The target was a phage protein from a bacterial source, possibly a single domain of it, and the site was a patch of strands and adjoining loops. The binder was a nanobody (VHH). All structures and binding effects described here were computed, and none was measured.

Target sequence: MKNIINGKVYDTETAELICSYKYGYEGDFRYVYEALYKSYNGQFFIEYKGGAMSKYSEITGPNEAFGGSGIRLIDEDEARDFIESNGSTEDYVKAFGEPEEG

Starting nanobody sequence: QVKLEESGGGSVQAGGSLRLSCAASGHTDEDYPMGWFRQVPGKEREGVARILRITGIIWYADSVRDRFTISQDNAKNTVYLQMNSLKLEDTAIYYCTLIPLDDPSYYYSNYVWGQGTQVTVSS

Here is the predicted structure of the unmutated complex.
């Protein structure tokens, strides 16, 4: 998937996939897919897909909803939360390098 | 005790149209949503369209956007699926459902299901 956002290109084929999240399956109205990427310039973004009853639904009329897909930019705090919820320690290292000892 | 009976399936060439009907019999409440699912053998059932009949709120799968339209005739306890611009990938068994209000996340464990009607799209 490739989008232009604020005059810059974001492309899932050239960015590094960090980790992903999936709820349900494709065909479920509540389906959610989110994949966290880091561009070579260090920008985090989410490739998303969702069903008509998901947080990614698109409302196109007064009473109609559809599924949605796209790319959204996120900051480091959201990327960190996403990896801590959905990824492994190796995924964290891909995004931020070696963590400090707790 | 609610029964759902689908009709209107059949064979059609790609680009063609079909209209499915689903009549509910028994005691039904228009508060319960109705919808259409489809299944290709060996795959999970896919939600196609859902209507909350009392309010008219409609949900569609993205794969049928601008091609399929769900509608209702509450006097007949019937929902319709108008399928236009049919594609080969629309070939499936189409099931009508009546959906319990208290379980919106469960497509098949608590739903009332029809027996299904075959739709076949050929090139």

Numbering ran sequentially along each chain, without an antibody scheme. The target's site comprised strand residues Ile59, Thr60 and Glu64 to Phe66, and loop residues Tyr25 to Arg30, Ala52, Met53, Asn63 and Gly67. All mutations were in the binder, and each mutant was built on and compared with the best design so far, termed the reference. The starting design could not be placed reliably on the target, so its residues had no assignable contacts.

Mutant 1 changed Ile57 to Val in CDR2 and Tyr107 to Arg in CDR3. The prediction was that this pair weakened binding. No reliable binding mode emerged to explain why.

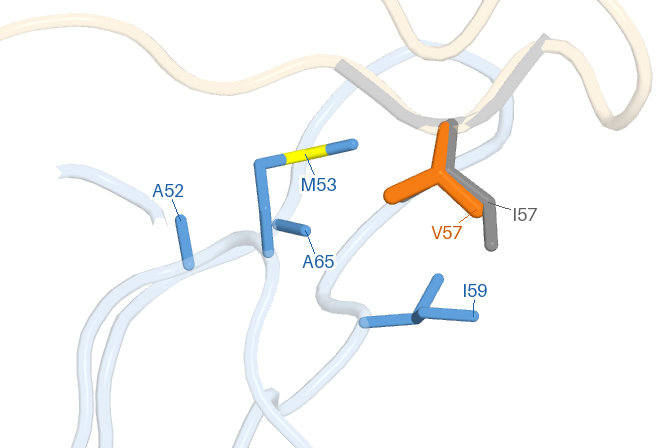
Ile57 to Val near target Ala52, Met53, Ile59 and Ala65, with the old binder overlaid on the new pose (old side chain gray, new orange, target residues blue). The close-ups each come from a single predicted structure, whose polar contacts are dashed; the description keeps to bonds found in a majority of the models.

Mutant 2 changed Thr55 to Leu, Ile57 to Gly and Ile58 to Asn, all in CDR2. What these produced was weaker predicted binding, and the binder's placement stayed uncertain.

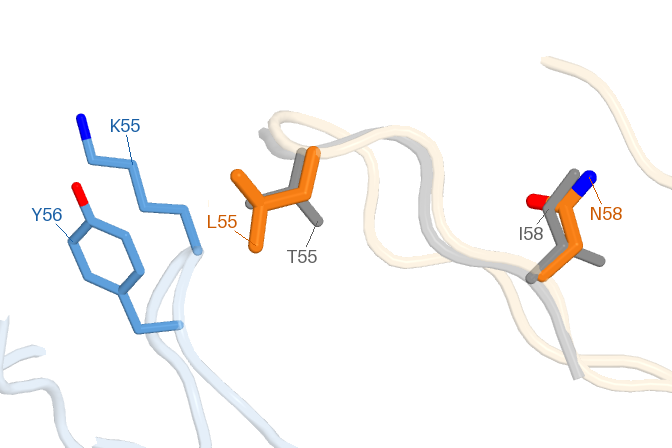
Ile58 to Asn and Thr55 to Leu near target Lys55 and Tyr56, with the old binder overlaid on the new pose.

Mutant 3 combined Pro33 to Val in CDR1 with Ile57 to Phe and Ile58 to Thr. With these in place, the binder was predicted to roughly match the reference. It still lacked a dependable pose, and the mutations were not retained.

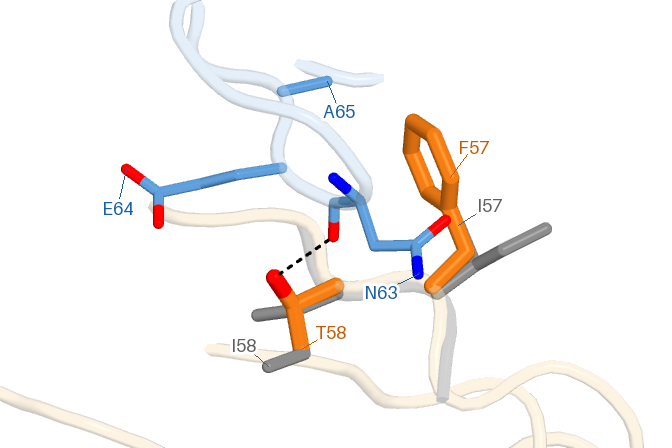
Ile58 to Thr and Ile57 to Phe near target Asn63, Glu64 and Ala65.

Mutant 4 changed Gly56 to Asp in CDR2 and Ser105 to Ala in CDR3. The model suggested that these weakened binding, but gave no trustworthy contacts to interpret.

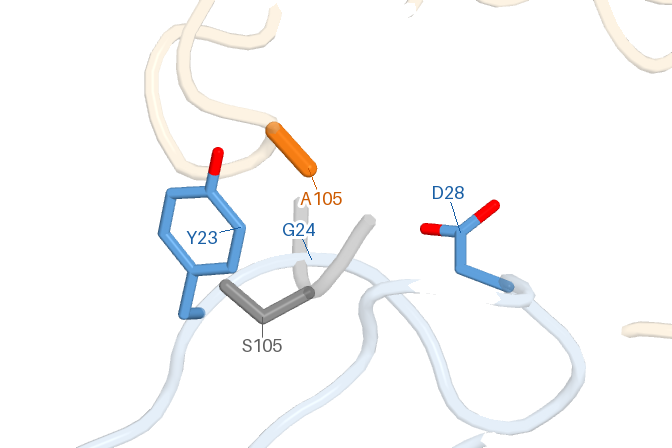
Ser105 to Ala near target Tyr23, Gly24 and Asp28, with the old binder overlaid on the new pose.

Mutant 5 carried Ile58 to Phe and, in CDR3, Pro104 to Gln and Tyr108 to Arg. The computed result was weaker binding, with the interface again unresolved.

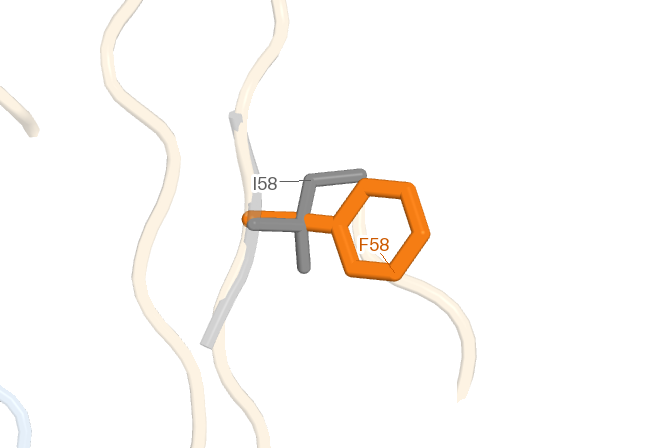
Ile58 to Phe, with the old binder overlaid on the new pose and no target residue close enough to draw.

Mutant 6 changed Ile58 to Leu, Tyr107 to Ser and Tyr108 to Leu. So modified, the binder was predicted to underperform the reference, and its position remained undefined.

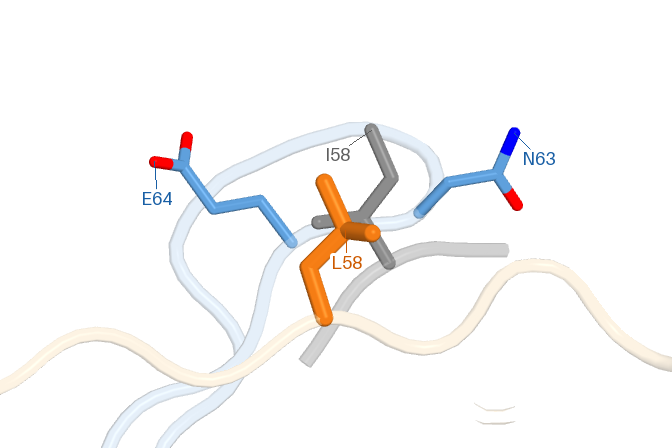
Ile58 to Leu near target Asn63 and Glu64.

Mutant 7 paired Tyr107 to Ser with Tyr108 to Glu. The prediction was that these strengthened binding, and this mutant became the reference. An interface could now be read: Glu108 hydrogen-bonded to and lay against target Tyr25, despite the like charge of target Asp28 nearby, while Ser107 made no consistent contact. Because Ser107 had also appeared in mutant 6, glutamate was the likelier contributor, although neither mutation was tested alone.

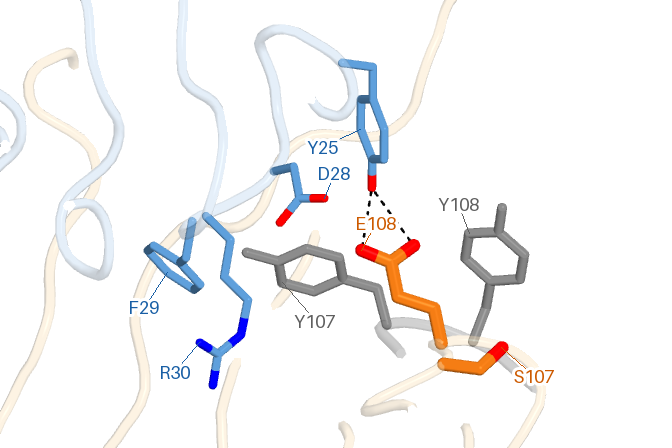
Tyr108 to Glu and Tyr107 to Ser near target Tyr25, Asp28, Phe29 and Arg30.

Mutant 8 changed Ile57 to Phe and Tyr106 to Phe. Ile57 had only grazed target Asn63, and Tyr106, in CDR3, had made no stable contact. What the pair produced was much tighter predicted binding, and both were carried forward. Phe57 rested on target Asn63, Glu64 and Ala65, and Phe106 on target Arg30, although binder Arg65 lost a salt bridge to target Glu58. A flat ring probably covered that stretch better than a branched side chain. Phe57 had brought no gain in mutant 3, so any benefit appeared to depend on the accompanying residues.

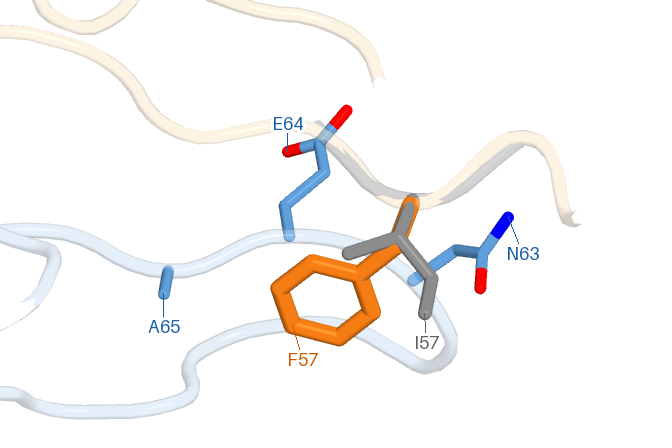
Ile57 to Phe beside target Asn63, Glu64 and Ala65.

Mutant 9 changed Phe57 to His and Trp59 to Ser in CDR2. The former had covered target Asn63 to Ala65, and the latter target Ala52 and Met53. With these in place, the binder was predicted to fall far below the reference. It no longer had a reliable pose, plausibly because so much nonpolar surface had been removed at once.

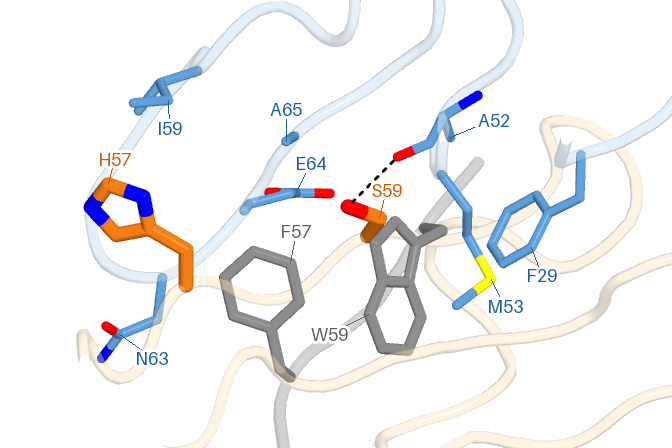
Trp59 to Ser and Phe57 to His near target Phe29, Ala52, Met53, Ile59 and Asn63 to Ala65.

Mutant 10 changed Arg50 to Phe in CDR2 and Phe57 to Tyr. Arg50 had lain against target Phe29 and Met53, and Phe57 against target Asn63 to Ala65. The model suggested that binding was essentially unchanged, and the reference was kept. Both replacements preserved those contacts, while packing elsewhere grew around target Phe29 and Met53 and receded at Tyr25 and Gly67. Position 50 therefore seemed to supply surface more than charge.

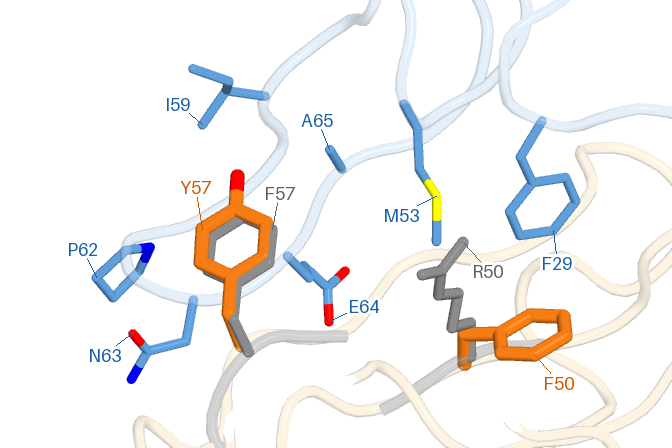
Phe57 to Tyr and Arg50 to Phe near target Phe29, Met53, Ile59 and Pro62 to Ala65.

Mutant 11 changed Gly56, which skimmed target Asn63, to Leu, and Phe106, which lay on target Arg30, to Tyr. The computed result was essentially unaltered binding, and neither was adopted. Both positions kept their contacts, though binder Asp62 lost its hold on target Gly67. The apparent tolerance of Tyr106 pointed to Phe57 as the main contributor in mutant 8.

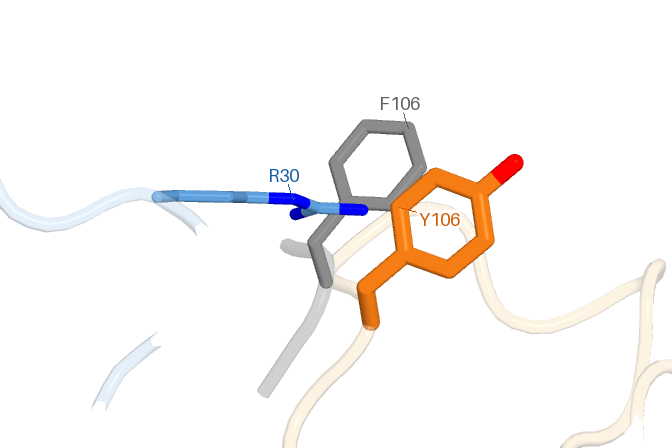
Phe106 to Tyr beside target Arg30.

Mutant 12 changed Arg50 to Leu and Ile58 to Asp. Arg50 had touched target Phe29 and Met53, and Ile58 had formed backbone hydrogen bonds with target Asn63 and Ala65. Carrying both, the binder was predicted to roughly match the reference, which was retained. Leu50 kept only the Phe29 contact, and binder Phe37 and Trp59 joined it there. Asp58 preserved the hydrogen bonds despite sitting near the like-charged target Glu64, as expected for pairing through the main chain.

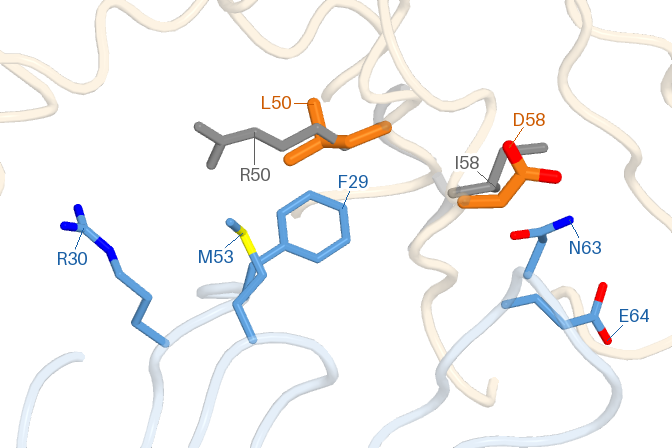
Ile58 to Asp and Arg50 to Leu near target Phe29, Arg30, Met53, Asn63 and Glu64.

Mutant 13 changed Gly56 to Phe, Phe57 to Tyr and Ile58 to Val, the three residues running alongside target Asn63 to Ala65. The prediction was that these greatly weakened binding. Their contacts persisted, and Val58 added one with target Glu64. Binder Asp62 lost its hydrogen bond to target Gly67, but so it had in mutants 10 and 11, leaving the drop unexplained.

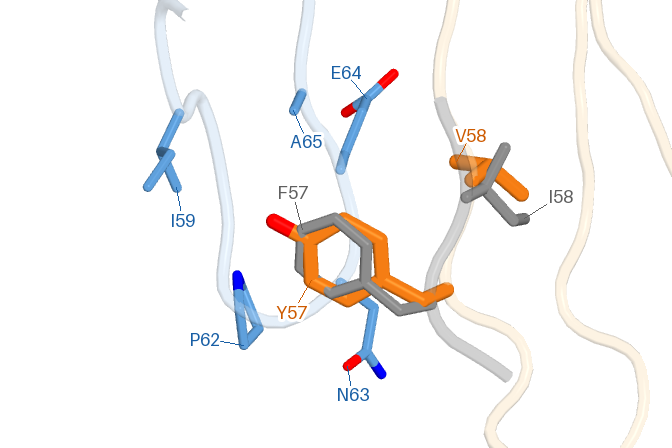
Phe57 to Tyr and Ile58 to Val near target Ile59 and Pro62 to Ala65.

Mutant 14 changed Thr55 to Pro and Glu108 to Ser. Thr55 had brushed target Asn63, and Glu108 had hydrogen-bonded to target Tyr25. What these produced was much weaker predicted binding. Neither new residue held a contact, and binder Arg45 also left Tyr25. Serine was probably too short to reach the tyrosine, although proline might also have distorted CDR2.

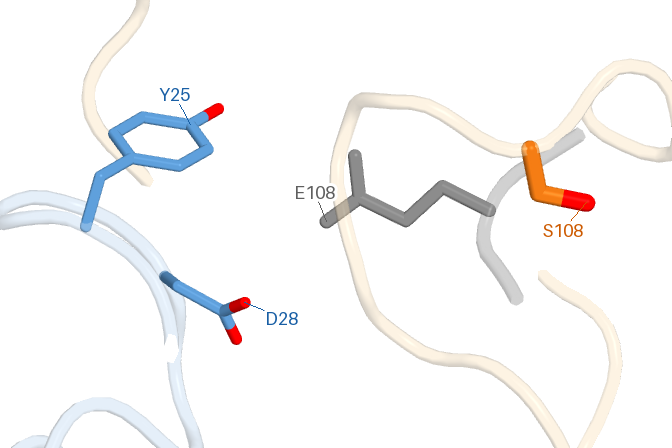
Glu108 to Ser near target Tyr25 and Asp28.

Mutant 15 combined Phe57 to Val, Ile58 to Arg and Ser105 to Asp. The first two had engaged target Asn63 to Ala65, whereas Ser105 had no regular partner. With these in place, the binder was predicted to underperform the reference by a wide margin. Arg58 gained a salt bridge to target Glu64 and Asp105 a backbone hydrogen bond to target Arg30, but Val57 reached only Asn63. The added polar contacts apparently could not make up for the missing ring.

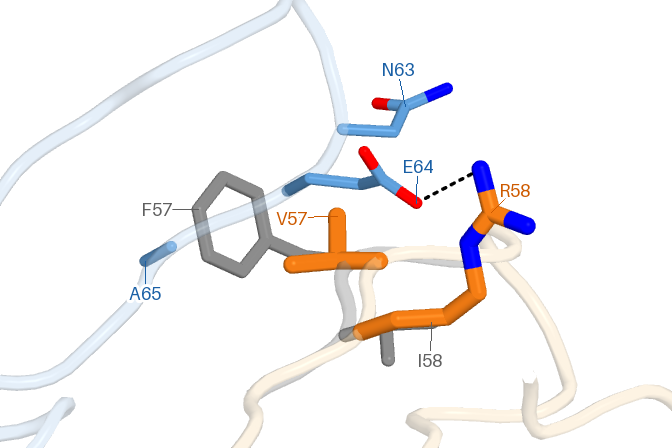
Ile58 to Arg and Phe57 to Val beside target Asn63, Glu64 and Ala65.

Mutant 16 changed Pro33 to Leu, Ile58 to Lys and, in CDR3, Pro100 to Asp. Neither proline had made a lasting contact, while Ile58 had paired with the target backbone. The model suggested that these strengthened binding, and all three entered the reference. Lys58 kept the pairing, Leu33 lightly touched target Met53, and Asp100 stayed clear of the target. Binder Phe37 and Trp59 gained contact with target Phe29, while binder Asp62 left target Gly67. Replacing the prolines may have let the loops settle, but the contacts singled out no mutation.

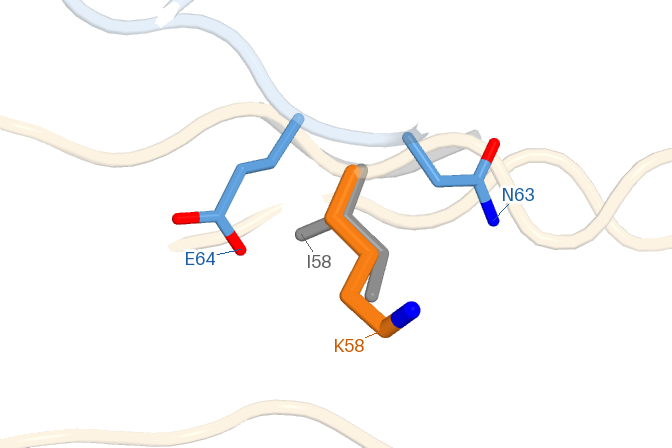
Ile58 to Lys beside target Asn63 and Glu64.

Mutant 17 changed Phe57 to Leu and Phe106 to Met, residues that had rested on target Asn63 to Ala65 and on target Arg30, respectively. The computed result was weaker binding. Met106 still lay on Arg30, but Leu57 contacted only Asn63, and binder Gly56 lost a backbone hydrogen bond to that residue. Hydrophobicity alone thus seemed insufficient at position 57.

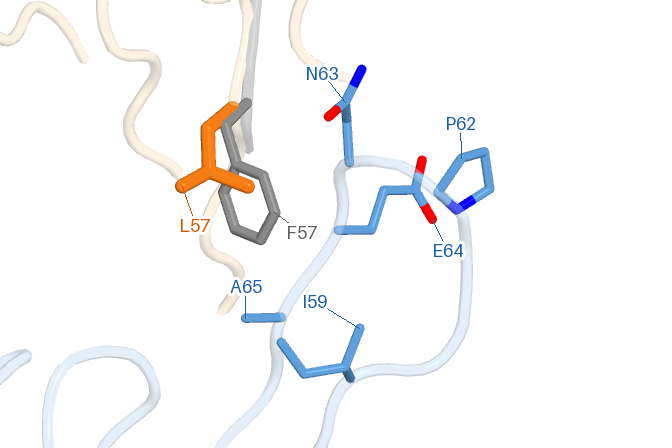
Phe57 to Leu near target Ile59 and Pro62 to Ala65.

Mutant 18 changed Phe57 to Ile and Glu108 to Asp, whose partners had been target Asn63 to Ala65 and target Tyr25. So modified, the binder was predicted to fall well short of the reference. Ile57 only grazed Asn63, Asp108 made marginal contact with Tyr25 and no hydrogen bond, and the Gly56 hydrogen bond was lost. Aspartate kept the charge but was one carbon shorter, suggesting that reach mattered, although the two losses could not be separated.

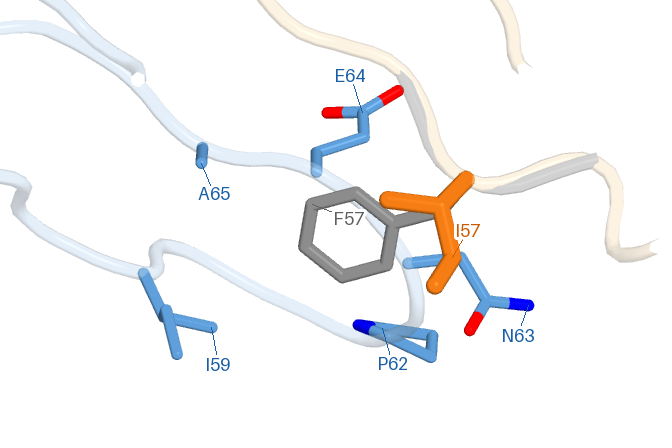
Phe57 to Ile near target Ile59 and Pro62 to Ala65.

Mutant 19 changed Phe57, on target Asn63 to Ala65, to Pro, and Phe106, on target Arg30, to Tyr. The prediction was that these greatly weakened binding. Tyr106 kept its contact, whereas Pro57 scarcely reached Asn63 and the Gly56 hydrogen bond disappeared. Since Tyr106 had been tolerated in mutant 11, the likely cause was proline, which both removed the aromatic ring and constrained the backbone.

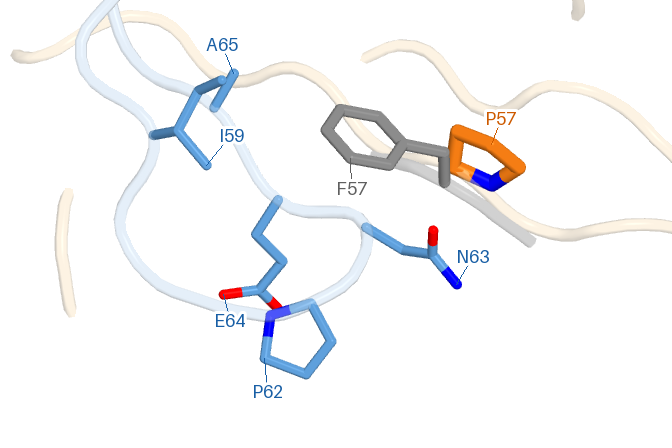
Phe57 to Pro near target Ile59 and Pro62 to Ala65.

The best design overall was mutant 16, carrying Leu33, Phe57, Lys58, Asp100, Phe106, Ser107 and Glu108. It was predicted to bind far better than the starting design, through an interface modelled with moderate confidence.

Final nanobody sequence: QVKLEESGGGSVQAGGSLRLSCAASGHTDEDYLMGWFRQVPGKEREGVARILRITGFKWYADSVRDRFTISQDNAKNTVYLQMNSLKLEDTAIYYCTLIDLDDPSFSESNYVWGQGTQVTVSS

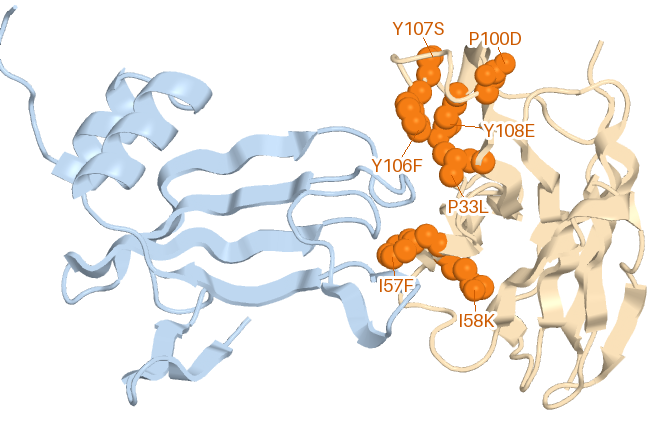
The whole final complex, with the target pale blue, the binder pale orange and side chains differing from the start shown as orange spheres.

The predictions favored a binder that ran along target Asn63 to Phe66, hydrogen-bonding through the backbone of its residues 56, 58 and 60 and covering Asn63 to Ala65 with Phe, or possibly Tyr, at position 57. Position 58 kept its pairing with side chains of either charge. Target Phe29, Ala52 and Met53 formed a nonpolar patch suited to Trp59, supported by Phe37 and a sizeable side chain at position 50. In CDR3, the predictions favored Glu108, long enough to hydrogen-bond to target Tyr25, and Phe or Tyr at position 106 against target Arg30. Framework residues 44 to 47 completed the interface at target Tyr25 and Gly27. Although mutations were always tested in combination, the predictions argued against aliphatic residues or proline at position 57, shortening Glu108, removing Trp59, and relying on a new salt bridge to replace aromatic packing.